# Fitting a minibinder to the helices and strands of a prophage protein

The surface this binder covers on its target, a prophage protein, includes a helical stretch with exposed hydrophobic side chains, strands carrying polar and charged groups, and neighboring loops. The binder is a helical miniprotein of 85 residues that meets this surface with its first, second and fourth helices.

Target sequence: MKRNLTTVYLKRTDPNNTQDEEGNDQVNYLAPIALEMNVQSASGAVNATIYGSKLSSMKSCKYQGDELKEGRDENSGVCVYVDKDSDPDYKIKSIQPYSTHINVMLERNDDIGS

Starting binder: SIMDNLMKIFMAIENFPDKDSPPTKEIGRLLIALHKNPTVENAKKLLAAIEKLAADPDITKDQVLSYDWMARKARMILAELEAQQ

The two are predicted to dock like this:
């Protein structure tokens, strides 16, 4: 599991701080938490059939630790290729527990809103 | 959503060590069929196939965990399709 590990930064949403300084709704994040993950692009014949171009926006990750829990951490932000203090470039789409690790699927957030 | 849960099941089978085994390939075929024709009948076929694999006495602990997880996602798809009827 430890080969090919990338440091990524988990950023959970702050349930107590949901507004900007002007009172508009805004997602605010808690302090980043460093995680070590094996991060791979999604692949496979069934992937290509169902997702087509969306495959380029997905990462298939393996995580051997206890920071993430299914049912709790879906839709949390993850900084993968951006600085830990930036808005996350990915979000957690699925967490599948196994006996010795978890499989985590990340989806790239849309580019800057236009 | 139906697509989100299809993606979850699909990624579970692609990440599974026995992804090329005949039982896992059958789940893949049923996923493709459900994606192309999202009906209650096709969702029931997928769920039944997953439940049959989960009940196999010869599968590993991780296979049981994965098939149970996939069955839960298939039940969510089925419930959503039934609500659309």

All structures here are computed, and every effect on binding is a prediction that no experiment has checked. Each step compares one substitution with the baseline, the highest-ranking design so far.

## Around the rim of the interface

Problem: Binder Arg72, on helix 4, has no consistent partner on the target. What does R72Y do?

Solution: The ranking is essentially unchanged, and arginine stays. Tyrosine finds no lasting contact either, which may be why trading a charge for a ring matters little.

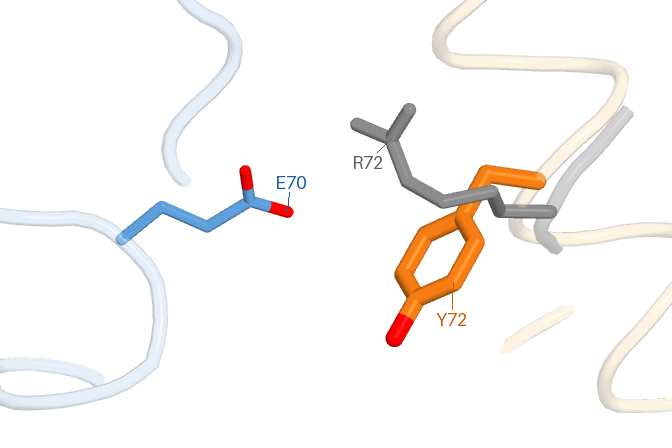
R72Y beside target Glu70, with the old side chain in gray, the new one in orange and target residues in blue. Only one of the repeated predictions is pictured each time, with dashes for its possible hydrogen bonds; some don't hold up in repeat predictions, and the text doesn't count them.

Problem: Asn15, on binder helix 1, hydrogen bonds to target Ser60. How does the nonpolar substitution N15L fare?

Solution: It ties with the baseline and is set aside. Leucine cannot make that bond and only grazes target Ser60 and Asn103, suggesting that the bond contributes little.

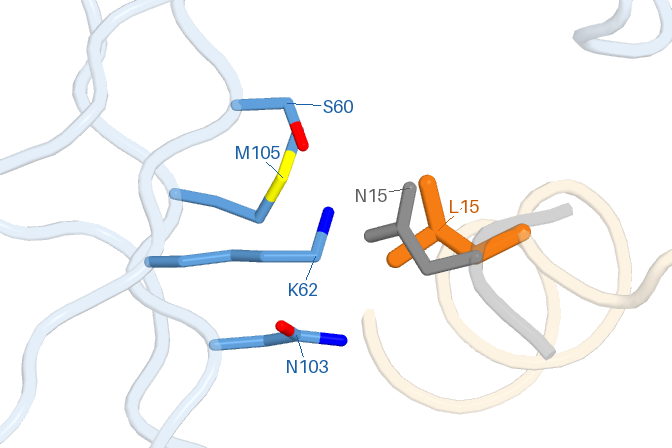
N15L with target Ser60, Lys62, Asn103 and Met105.

Problem: Ile32, on binder helix 2, rests against target Thr49. Does moving its branch point with I32L matter?

Solution: The design ranks level, so isoleucine remains. Leucine leans on target Ile50 instead, and binder Glu14 reaches target Gly44. One modest contact seems to replace another.

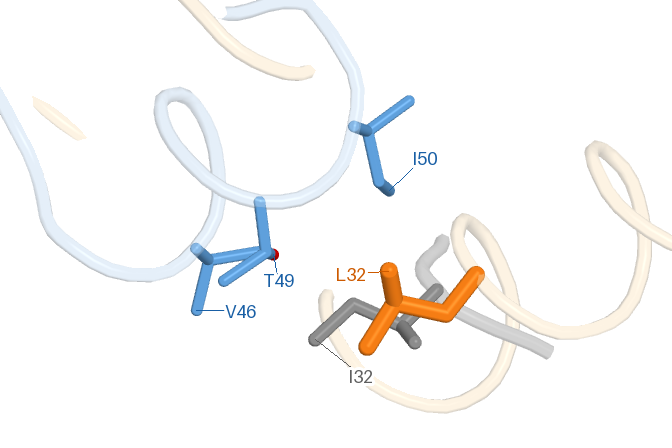
I32L with target Val46, Thr49 and Ile50.

## The contact faces of helices 4 and 1

Problem: Leu65, on binder helix 4, lies against the target loop at Tyr98 and Ser99. What happens with L65K?

Solution: This variant ranks lower and is dropped. It cannot be placed reliably on the target, so its contacts are unknown. A charge may be costly where leucine offers a nonpolar surface.

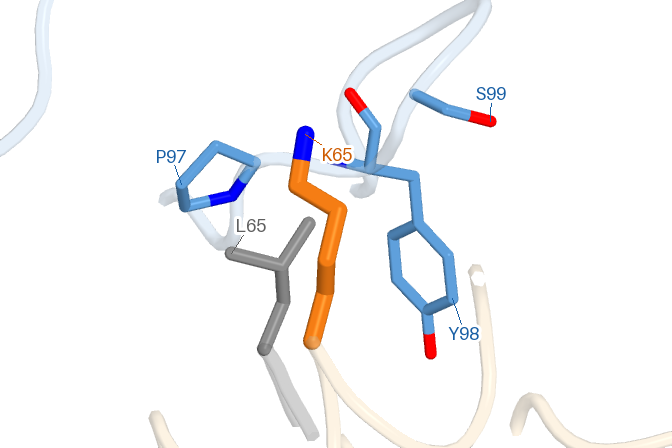
L65K with target Pro97, Tyr98 and Ser99.

Problem: Phe10, on binder helix 1, touches target Val46, Asn47, Ile50 and Tyr51. What does adding a hydroxyl through F10Y change?

Solution: The rank hardly moves, and the baseline stands. Tyrosine retains only the contact with target Val46, so the ring's other contacts may bring little net benefit.

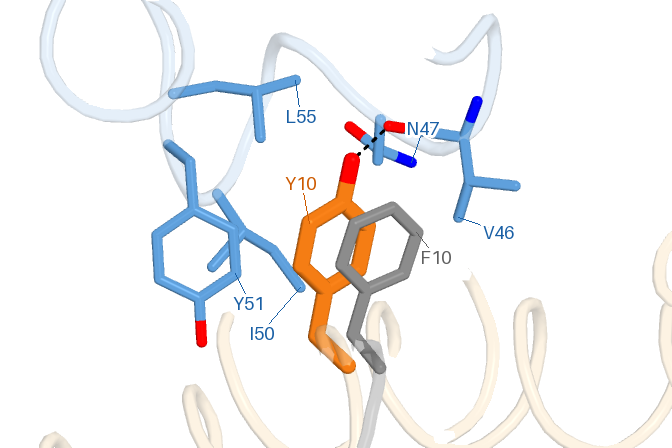
F10Y with target Val46, Asn47, Ile50 and Tyr51.

Problem: Asp4, early in binder helix 1, forms a salt bridge with target Lys93. How does an aromatic replacement, D4F, compare?

Solution: It ranks lower, so aspartate stays. No dependable arrangement of the complex emerges. Phenylalanine cannot pair with lysine's charge, which is a plausible cause.

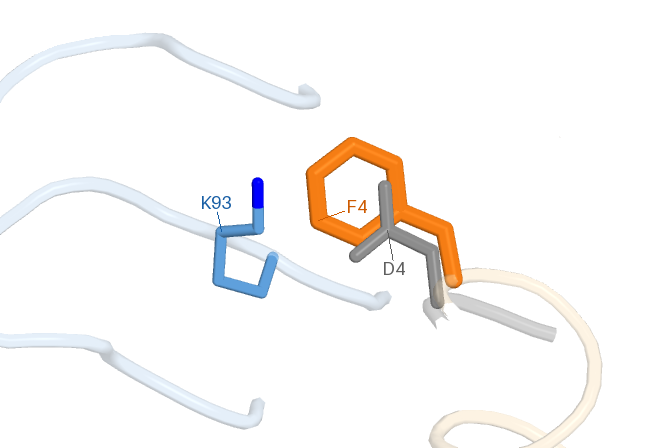
D4F with target Lys93.

## A binder loop and the helix behind the interface

Problem: Binder Phe16, in the loop after helix 1, only brushes target Tyr98. What follows when F16A removes its ring?

Solution: The design ranks far higher and becomes the baseline. Alanine has no regular target contact, but binder Met11 now meets target Ala42, binder Trp69 meets target Ile95, and binder Arg72 forms a salt bridge with target Glu70. Binder Phe10 loses target Ile50. Removing the ring may let both helices settle more favorably.

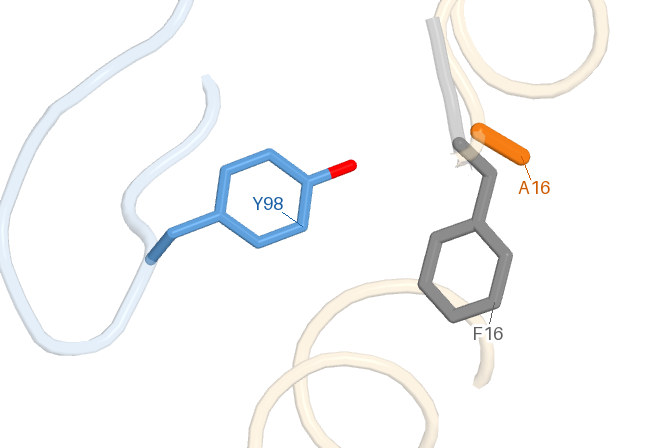
F16A with target Tyr98.

Problem: Leu53, on binder helix 3, makes no sustained contact with the target. Does shortening it with L53A register?

Solution: L53A ranks higher and is carried forward. Alanine also stays off the target, while binder Pro17 gains a contact with target Tyr98. The effect is presumably indirect, perhaps an adjustment within the binder's fold.

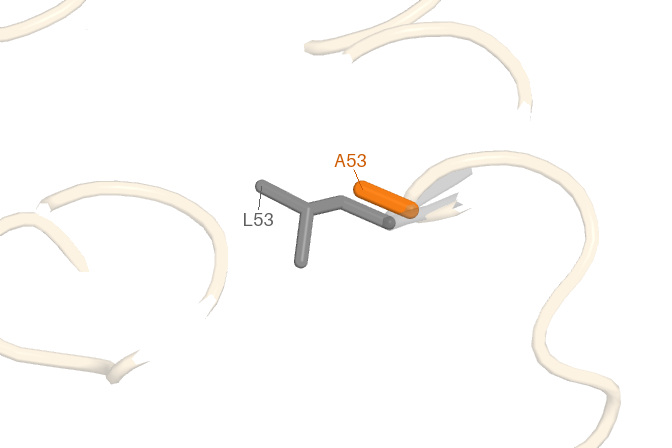
L53A, with no target residue near enough to be drawn.

## Across the target's strands and helical edge

Problem: Ala12, on binder helix 1, sits just within reach of target Gln96 and Tyr98. What comes of the larger, polar substitution A12T?

Solution: It ranks far lower, and alanine is retained. Threonine hydrogen bonds to target Gln96, but binder Asn15 loses target Asn103, binder Pro17 loses target Tyr98, and binder Trp69 loses its bond to the backbone of target Ile95. The branched side chain may wedge the surfaces apart, costing more than its new bond returns.

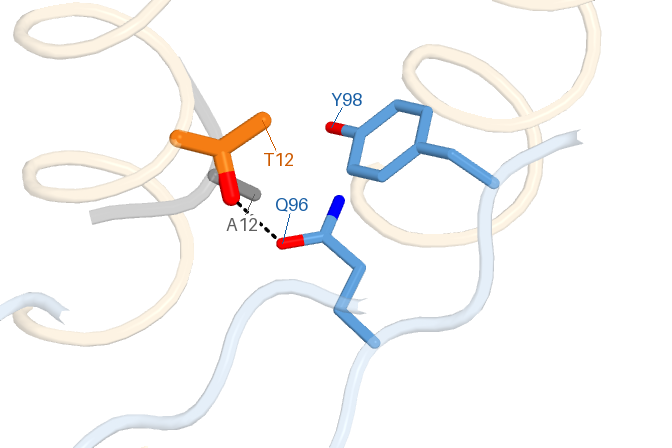
A12T with target Gln96 and Tyr98.

Problem: Trp69, on binder helix 4, covers target Ser94, Ile95 and Gln96, with hydrogen bonds to target Glu70 and the Ile95 backbone. How does the smaller ring of W69F do?

Solution: The two rank about equally, and tryptophan stays. Phenylalanine contacts target Glu70 and Gln96 without hydrogen bonding. Binder Glu14 gains target Asn47, while binder Met7 and Lys8 shed contacts. An aromatic face appears sufficient here.

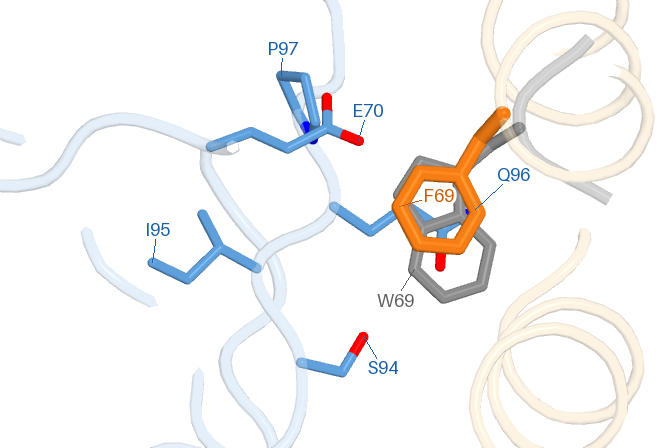
W69F with target Glu70, Ser94, Ile95 and Gln96.

Problem: His35, on binder helix 2, leans on target Ile50. Does the more hydrophobic H35L make a difference?

Solution: There is no appreciable change in rank, so histidine remains. Leucine touches the same isoleucine, and binder Met11 picks up target Ser60. Either side chain seems to provide adequate cover.

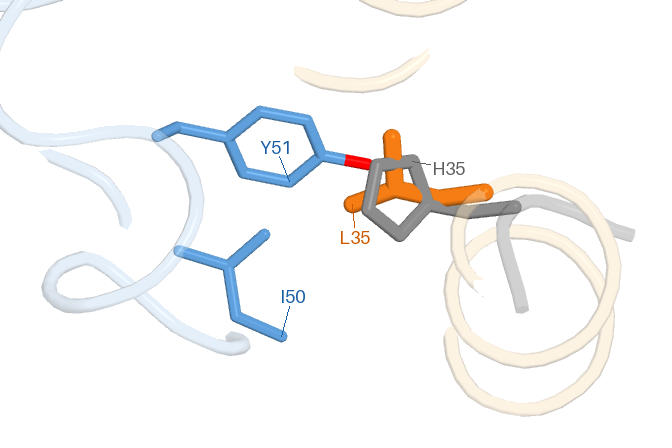
H35L with target Ile50 and Tyr51.

## The target loop at Tyr98

Problem: In the current baseline, binder Leu65 contacts target Tyr98. What if L65F offers that tyrosine an aromatic neighbor?

Solution: The result ranks lower and is not kept. Phenylalanine touches target Tyr98 and Ser99, and binder Trp69 adds packing against target Glu70. However, binder Ser66 loses its hydrogen bond to target Tyr98, and binder Met7 leaves target Lys54 and Met58. The ring's bulk may shift the binder.

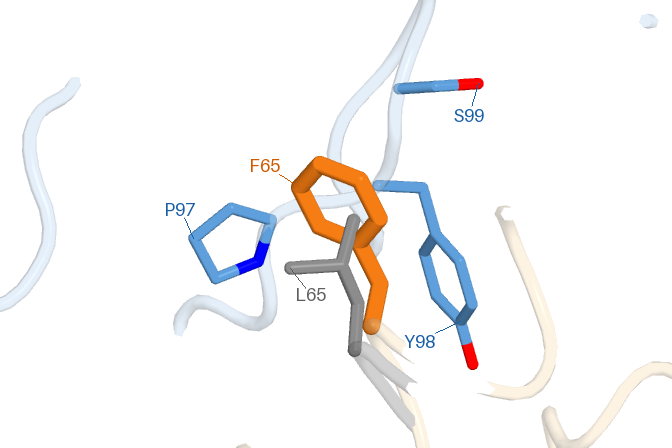
L65F with target Pro97, Tyr98 and Ser99.

Problem: L65I changes the shape of the same binder leucine beside target Tyr98 while preserving its size. Where does it land?

Solution: It ranks far lower, leaving leucine in place. Isoleucine reaches target Tyr98 and Ser99, but the salt bridge from binder Arg72 to target Glu70 disappears. Binder Trp69 trades packing on target Ile95 for Glu70, and target Met58 passes from binder Met7 to Met11. Branching next to the backbone suits helices less well and may disturb how helix 4 sits.

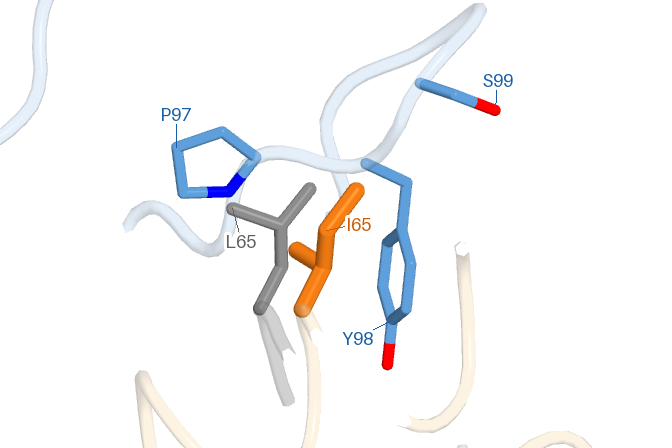
L65I with target Pro97, Tyr98 and Ser99.

## From target Tyr51 to the strands

Problem: Leu6, on binder helix 1, hydrogen bonds through its backbone to target Tyr51. What is the effect of L6Y?

Solution: The ranking holds steady, and the substitution is not adopted. The new tyrosine lies against target Tyr51, while binder Met7 loses target Met58. The changes may roughly cancel.

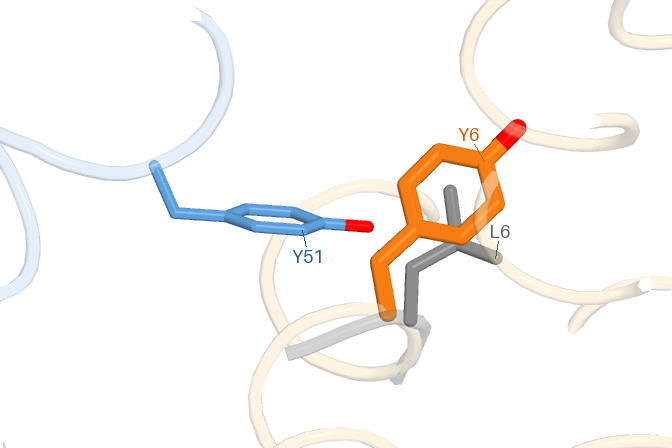
L6Y with target Tyr51.

Problem: Binder Trp69 both covers the target strand around Ile95 and makes hydrogen bonds. How does W69N, with its small polar amide, compare?

Solution: This design ranks far lower and is discarded. Its position on the target is too uncertain to assign contacts. Since phenylalanine is tolerated, a broad ring probably matters more than the ability to hydrogen bond.

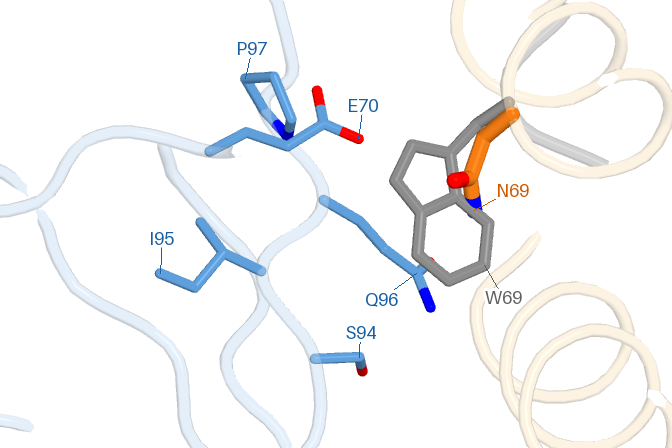
W69N with target Glu70, Ser94, Ile95 and Gln96.

## The target's helical stretch

Problem: Binder Phe10 now touches target Val46, Asn47 and Tyr51. What happens when F10Q swaps the ring for a flexible polar chain?

Solution: It ranks alongside the baseline, which is retained. Glutamine keeps only target Tyr51, again suggesting that the ring is dispensable.

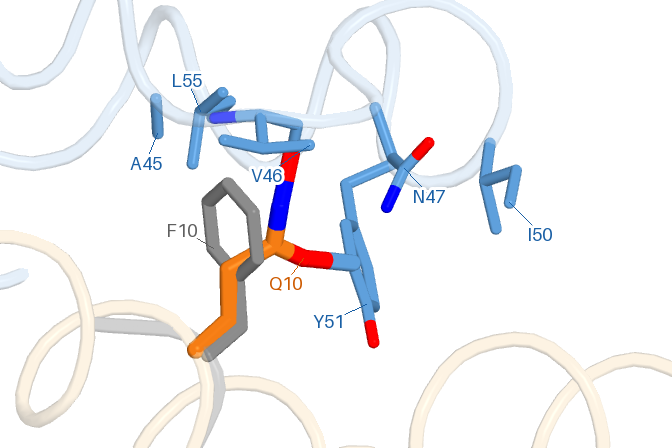
F10Q with target Val46, Asn47, Ile50 and Tyr51.

Problem: F10A leaves just a methyl group where binder Phe10 meets target Val46, Asn47 and Tyr51. How does the design respond?

Solution: It ranks far higher, making it the new baseline. Binder Ala10 and Met3 both contact target Ile50, and binder Met11 gains packing and a backbone hydrogen bond with target Asn47. Binder Met7, Asn15 and Ile32 lose target Met58, Asn103 and Ile50, respectively. Alanine may allow a closer approach to the target helix than phenylalanine, tyrosine or glutamine permits.

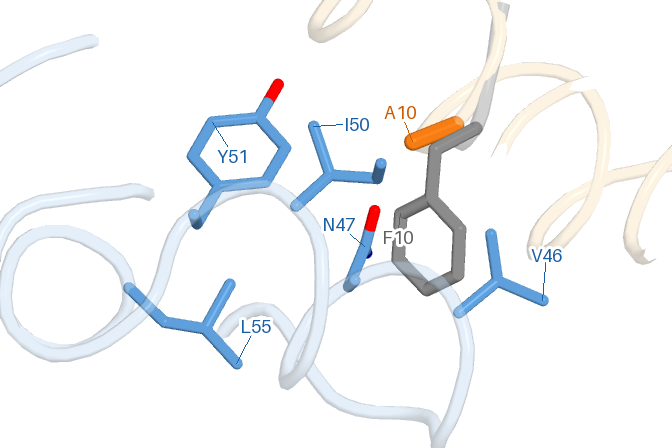
F10A with target Val46, Asn47, Ile50 and Tyr51.

Problem: Binder Ile32 sits against target Thr49. What does the smaller, more polar I32T do?

Solution: The rank is much the same, so isoleucine stays. Threonine only skims target Thr49 and Ile50, implying that close packing here is optional.

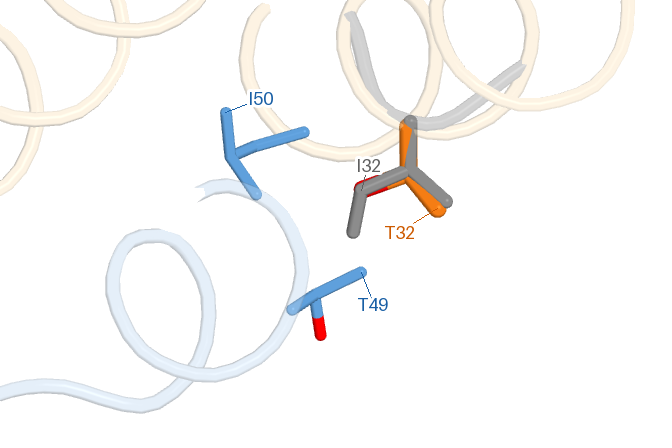
I32T with target Thr49 and Ile50.

## The whole interface

The best design carries F10A/F16A/L53A. It ranks far higher than the starting binder, and its interface is predicted with confidence.

Final binder: SIMDNLMKIAMAIENAPDKDSPPTKEIGRLLIALHKNPTVENAKKLLAAIEKAAADPDITKDQVLSYDWMARKARMILAELEAQQ

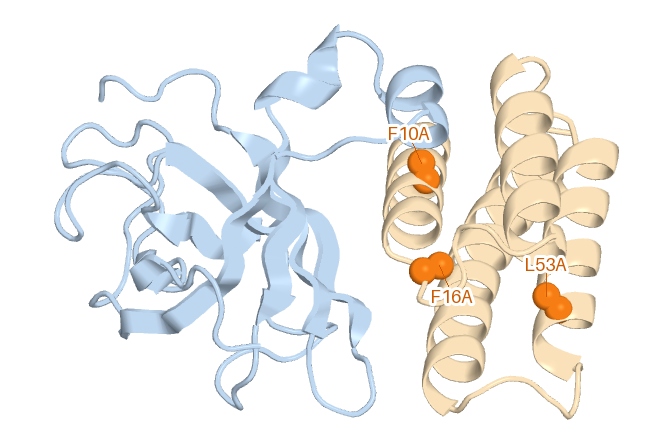
The final complex, with the target in pale blue, the binder in pale orange and side chains that differ from the start as orange spheres.

On binder helix 4, the predictions favor an aromatic ring at position 69, against the target strand around Gln96, and leucine at 65, beside target Tyr98. Asparagine at 69 and lysine, phenylalanine or isoleucine at 65 are choices to avoid. In the final model, binder Asp62 and Ser66 hydrogen bond to the target loop, and binder Arg72 and Lys73 pair with target Glu70, although no step isolates the value of those bonds.

On binder helix 1, they favor aspartate over phenylalanine at position 4, opposite target Lys93, and alanine at 10 and 12, where even threonine at 12 is strongly disfavored. Binder Met7, Met11 and Glu14 supply much of this helix's modeled contact, while positions 6 and 15, like 32 and 35 on helix 2, tolerate the alternatives tried. Alanine is also preferred at binder positions 16 and 53, neither of which holds the target directly. Overall, the predictions favor a few well-fitted anchors, with small side chains where bulk might keep them from settling against the target.